# A minibinder against an archaeal nucleotidyl transferase domain

Let's begin with a tyrosine. It sat on a helix of our target, a polymerase nucleotidyl transferase domain-containing protein from Euryarchaeota, offering a ring to lean against and a hydroxyl for hydrogen bonding. Every structure and binding effect that follows was computed, not measured.

Here is the target: MDEKTVGKVEELLESIAEEEGLELEEVIVFGSRAREDYGEESDIDILIVSEDFVDVSKPKRSRELYLKWDYENLPEPEFICLTPKEFSEKRSRKPHIVRTAAKEGTAIV

And here is the starting binder, 68 residues in three helices: MSFSELEKFVEEEVEIWEIRAKKKGVSFSKFFFRRLRKTVLRQLPDVDEEDLDKVLRKIFKRLLKKLQ

In silico complex, binder last:
């Protein structure tokens, strides 16, 4: 993913986070691996870590992110939203997309 | 994870997916269903995939009836 797109993603996520009162402790953009049709139409995979996700069900953590995403100017997102505890536990598990994201992704926060 | 807990999780994912579909202007298709399955597996990698497929089929049938 190019540097211009990364900058747009960072700006958008910081804006959403400010509006929602969400503290972004880690944001990691990582490429879709093992996808056969990866290209410019490919989803952008984003791992978000926040203590504010505690007591929120995993599916609902991403609601406002999807609602406010800039589909016109950015690729479709695919969010993984974890608490710091969950991130710590999952990054050490094998084989796991969270571990891959932590090792190979681009941190933007 | 029990079957009913999995069903609740997937139903919540369907709600998020409906938001995504509206934003994209897409309808139900095999591609849409496959993407939902992938999303659940990424969040619940240890889930029994046979149970997941049963839940997805049940939900898909319900959604098809709603669209009629």

That tyrosine was Y66. Nearby on the target lay P59, R63 and L67, and the acidic pair E76 and E78. The binder laid its first helix across this surface, with its second alongside. Replacements always refer to the binder, and the starting design was our initial running best.

## E13K/I19L

With E13K/I19L introduced, the predicted verdict for binding was severe impairment. Binder E13 had touched target P59, and I19 had rested against target R63 and L67. The mutant could not be placed reliably, so either the charge reversal or the altered branching could have been responsible.

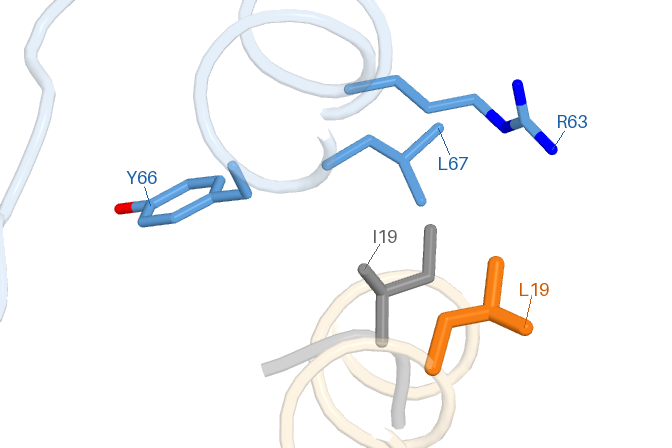
I19L laid onto the earlier pose near target R63, Y66 and L67, with the old side chain gray, the new one orange and target residues blue. These views use one predicted model apiece and draw its polar contacts as dashes; some don't hold up in repeat predictions, and the text doesn't count them.

## F9E/R35E/R42E

Binding-wise, the F9E/R35E/R42E mutant was predicted to be badly impaired. F9 had covered target K58 and P59, while R35 had paired with target D43 and E76, and R42 with target D45. No trustworthy pose emerged, plausibly because acids now faced acids.

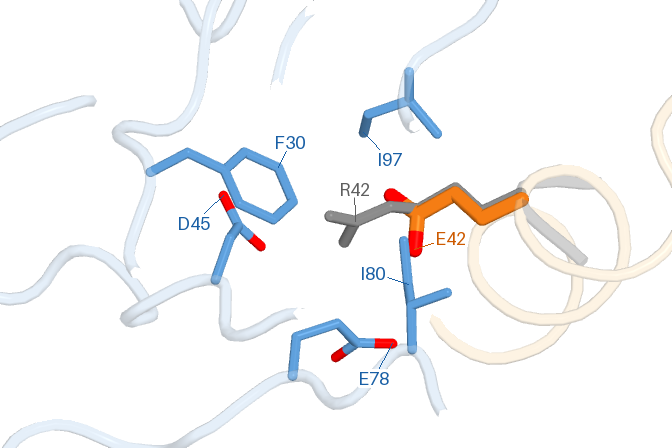
R42E laid onto the earlier pose near target D45, E78, I80 and I97.

## R20Y/K24R/R42N

R20Y/K24R/R42N was expected to weaken binding sharply. R20 had leaned on target Y66, formed salt bridges with E76 and E78, and hydrogen-bonded to the P77 backbone. K24 and R42 had also paired with target acids. The pose became uncertain, perhaps because tyrosine and asparagine supplied no positive charge.

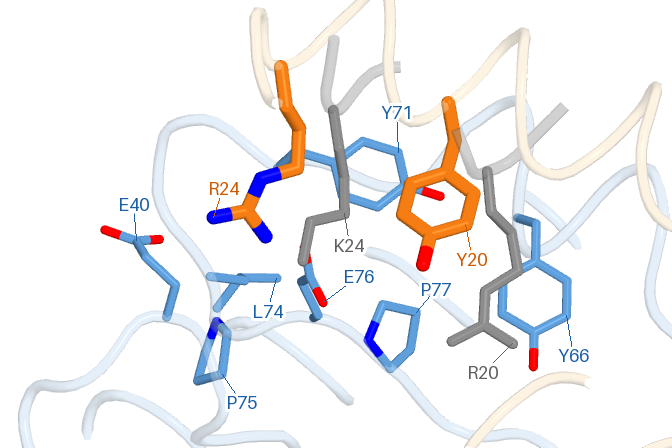
R20Y/K24R near target Y66, Y71, E76 and P77.

## Q43D/E50K

With Q43D/E50K, the predicted verdict was improvement, and this mutant became the running best. Binder Q43 had only grazed the target, whereas aspartate settled against target K58 with a backbone hydrogen bond. Position 50 stayed off the interface. Binder R42 gained target I80, though some contacts with target Y71, E76 and E78 disappeared. An acid beside a lysine made chemical sense, but neither replacement was tested alone.

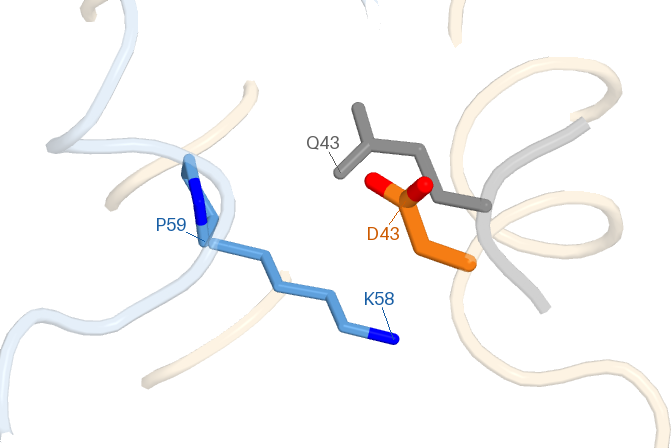
Q43D near target K58 and P59.

## F9I/K23R

In predicted binding, the F9I/K23R mutant was impaired. Isoleucine kept target P59 but lost K58. Arginine retained lysine's hydrogen bond to the target's L67 backbone and added one to the W69 backbone, while giving up packing against L67. The lost packing may have outweighed that gain.

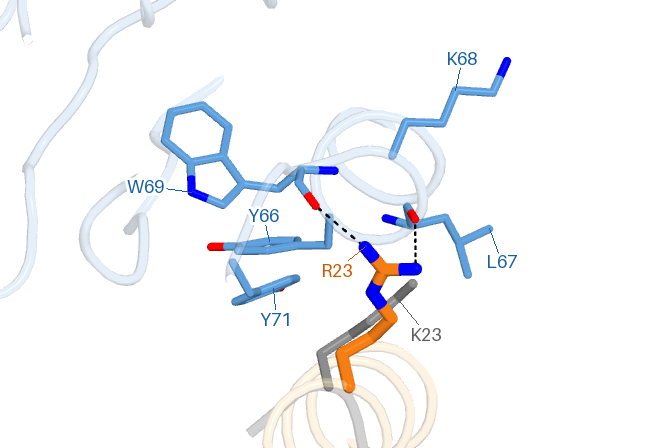
K23R near target Y66, L67, W69 and Y71.

## F9I/I16V/K23R

F9I/I16V/K23R was expected to weaken binding. Positions 9 and 23 behaved as in the previous mutant, and valine touched the same target residues as I16: P59, R63 and Y66. Adding it did not rescue the pair.

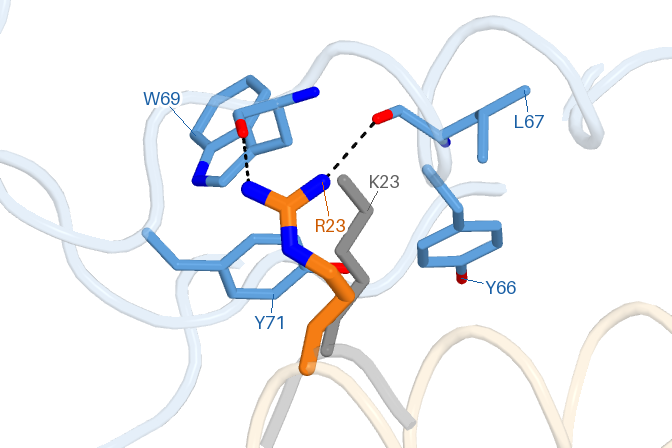
K23R near target Y66, L67, W69 and Y71.

## S4A/I16V/D43Y

Once S4A/I16V/D43Y was introduced, the computed verdict was severe impairment, with no dependable pose. S4 had made no lasting contact, and valine had already been accommodated at 16. Suspicion therefore fell on the bulky tyrosine, which replaced the binder's aspartate beside target K58.

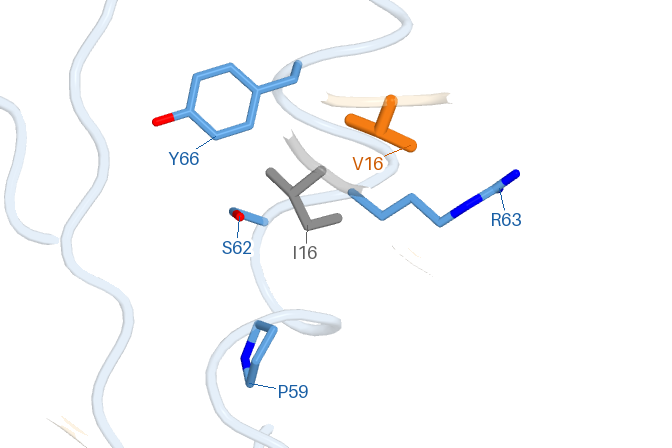
I16V laid onto the earlier pose near target P59, S62, R63 and Y66.

## I16V/K30D/D46N

For binding, the I16V/K30D/D46N mutant was modelled as impaired. This time valine held target R63 and Y66 but lost P59. Positions 30 and 46 had no steady target partners before or after. Binder R42 gained a hydrogen bond to the target's F79 backbone, apparently too little to compensate.

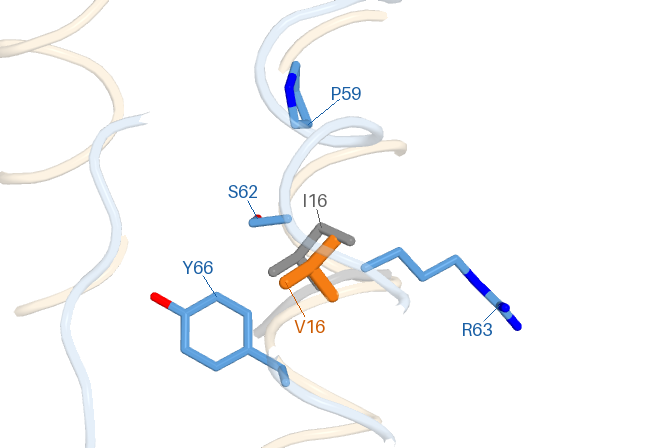
I16V near target P59, S62, R63 and Y66.

## W17Q/K23R

W17Q/K23R was expected to improve binding, and it became the running best. Neither residue at 17 engaged the target. Where lysine had bonded to the target's L67 backbone, arginine now reached the backbones of Y66, L67 and W69, and binder R35 recovered target E76. Arginine's broad tip suits clustered carbonyls, but K23R had also appeared in losing mutants, so its companions evidently mattered.

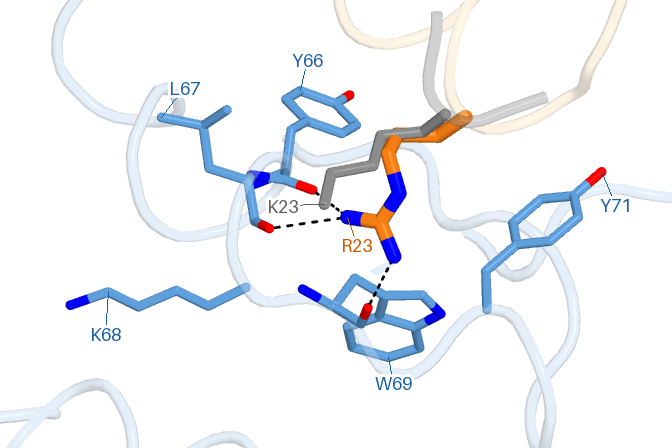
K23R near target Y66, L67, W69 and Y71.

## I16V/L36A/L67H

With I16V/L36A/L67H, the predicted verdict was improvement, giving a new running best. Valine preserved the contacts with target P59, R63 and Y66, while binder positions 36 and 67 remained off the interface. Binder R20 gained a hydrogen bond to target Y66, but R35 lost target D43, and the binder's own D43 lost its hydrogen bond to K58. These exchanges did not clearly explain the gain.

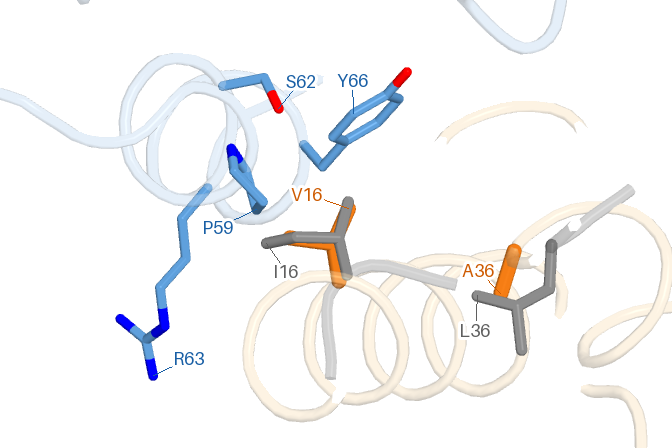
I16V/L36A, with target P59, S62, R63 and Y66.

## E15L/I19S/R35Y

Binding-wise, the E15L/I19S/R35Y mutant was predicted to be greatly impaired, and its placement was unreliable. E15 had paired with target R63, R35 with target E76, and I19 had nestled among target R63, Y66 and L67. Stripping away both charge pairing and hydrophobic cover was probably too much.

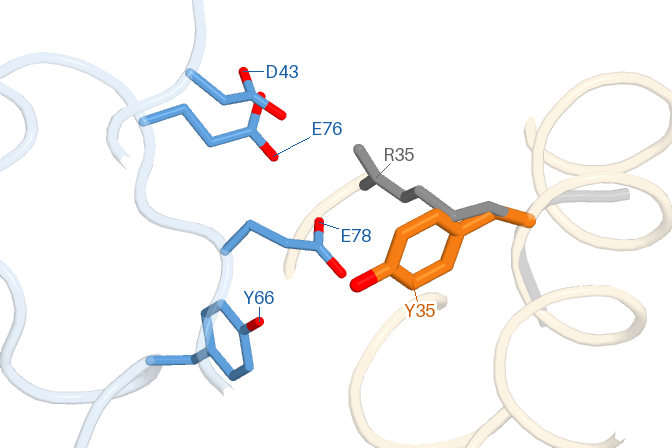
R35Y laid onto the earlier pose near target D43, Y66, E76 and E78.

## D51L/F60E

D51L/F60E was expected to leave binding about as it was, so the running best stood. Both positions lay on the binder's third helix, without steady target contact before or after. The hydrogen bond from binder D43 to target K58 returned, with no evident benefit.

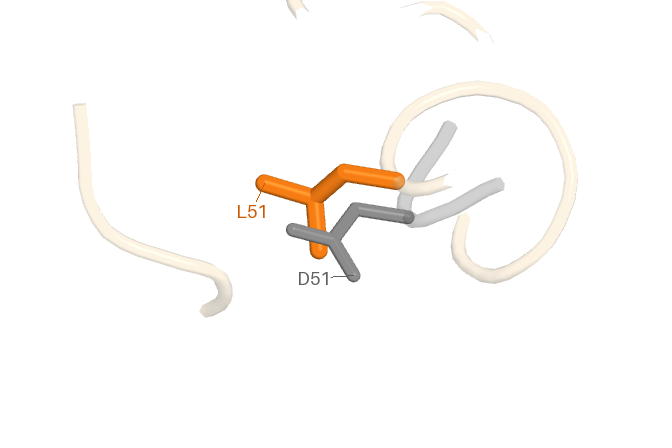
D51L, with no target residue close enough to draw.

## T39A/L44F/D51L

With T39A/L44F/D51L, the computed verdict was severe impairment. Alanine lost threonine's faint touch on target E78, and positions 44 and 51 made no steady contact. Binder R20 lost its hydrogen bond to target Y66, yet R35 gained salt bridges to target D43 and E78. The contacts hardly explained so large a drop, although D51L's earlier showing pointed toward the other replacements.

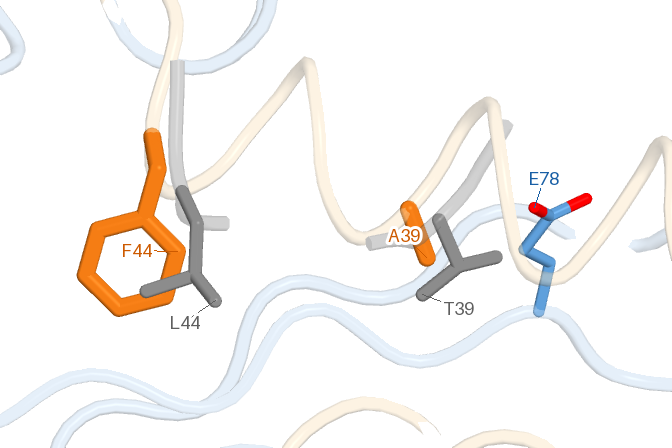
T39A/L44F, with target E78.

## F9L/E12D/R20K

In modelled binding, the F9L/E12D/R20K mutant was badly impaired. Leucine kept target P59, but the shorter aspartate lost E12's hydrogen bond to target S57 and salt bridge to K60. Lysine retained target E78 while losing R20's links to E76, the P77 backbone and its hydrogen bond to Y66. Every charge was conserved, which suggested that reach and geometry mattered too.

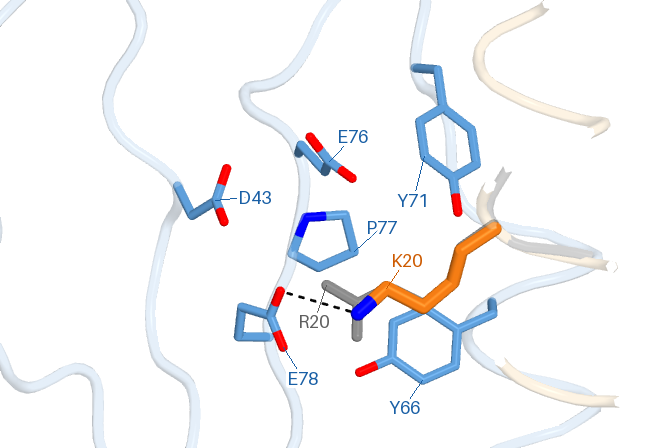
R20K near target Y66, E76, P77 and E78.

## I19T/K24I

I19T/K24I was expected to weaken binding. The smaller, more polar threonine held target L67 but lost R63 and Y66. Isoleucine at 24 still touched target Y71 but could not form lysine's salt bridge with E76. Either loss could have contributed.

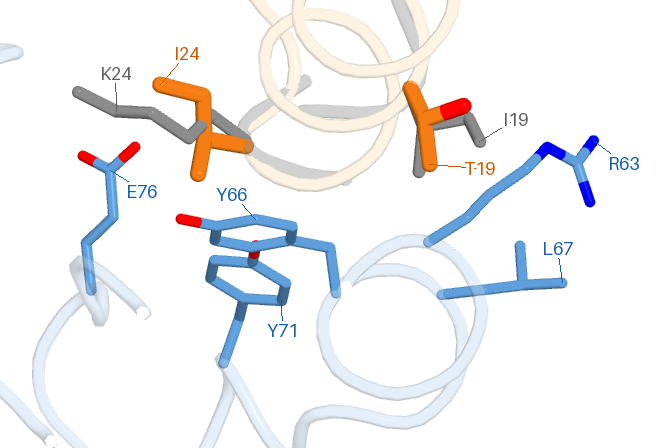
I19T/K24I near target R63, Y66, L67, Y71 and E76.

## F9W/E12Y/R20F

With F9W/E12Y/R20F introduced, the predicted verdict was severe impairment, and no credible pose was found. Tryptophan added bulk at the position facing target P59, while aromatic rings replaced the charged groups of E12 and R20. Phenylalanine, in particular, had no way to reproduce R20's polar network.

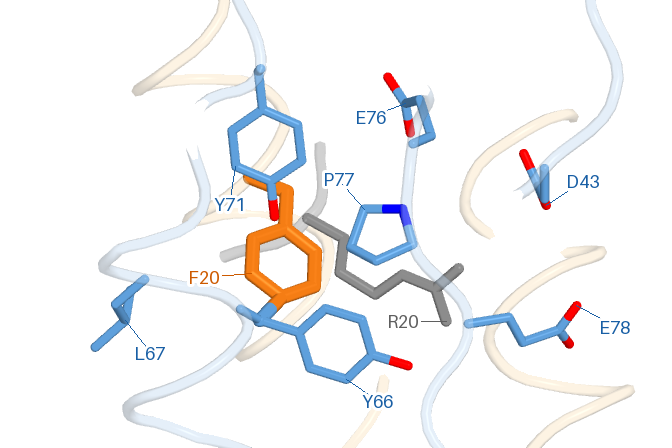
R20F near target Y66, E76, P77 and E78.

## F9I/F32H/D48N

Binding-wise, the F9I/F32H/D48N mutant was predicted to be improved, and it became the running best. Isoleucine kept target P59, positions 32 and 48 stayed off the interface, and binder K24 lost its packing against target E76. F9 had already lost target K58, so F9I perhaps cost less than before. The contacts did not account for the improvement itself.

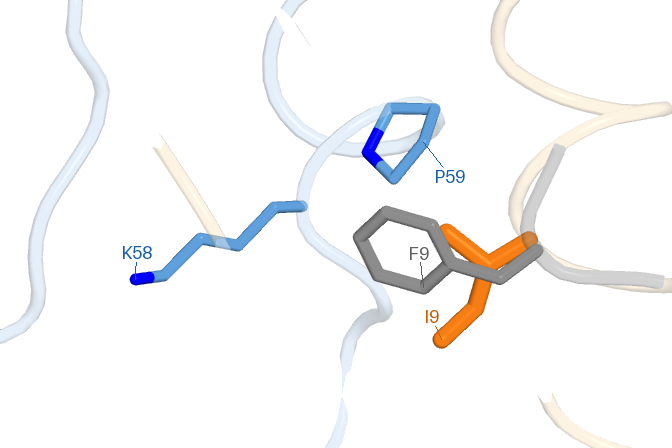
F9I near target K58 and P59.

## What the target wanted

That mutant was the best overall, carrying Q43D/E50K, W17Q/K23R, I16V/L36A/L67H and F9I/F32H/D48N. It had a confidently modelled interface and was predicted to bind far better than the start.

Its sequence was: MSFSELEKIVEEEVEVQEIRAKRKGVSFSKFHFRRARKTVLRDLPDVNEKDLDKVLRKIFKRLLKKHQ

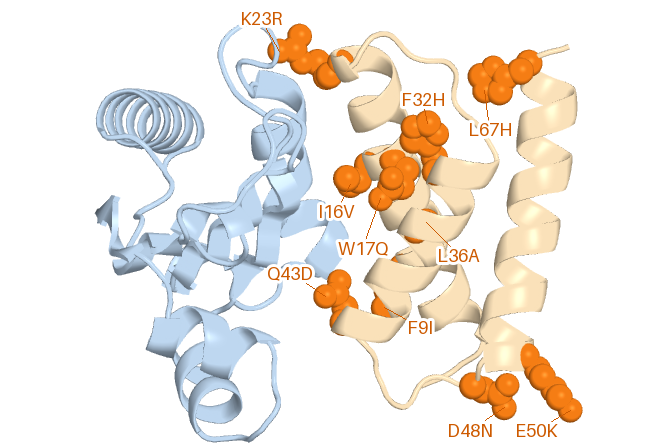
The final complex, with the target pale blue, the binder pale orange and side chains that differ from the start as orange spheres.

The predictions favored a hydrophobic stripe along the binder's first helix, with I9, V16 and I19 covering target P59, R63, Y66 and L67. Around it they favored long polar side chains: E12 toward target S57 and K60, R20 linking target Y66 to E76, P77 and E78, and R23 reaching the target backbone at L67 and W69. Binder K24, R35 and R42 supplied further positive charge for target E76 and E78, while the binder's D43 sat against target K58.

Since replacements always came in groups, these preferences remained inferences. The predictions argued against removing or reversing the positive charges facing the target's acids, putting small polar residues at 19, shortening 12 and 20, and placing aromatic rings at 12, 20, 35 or 43.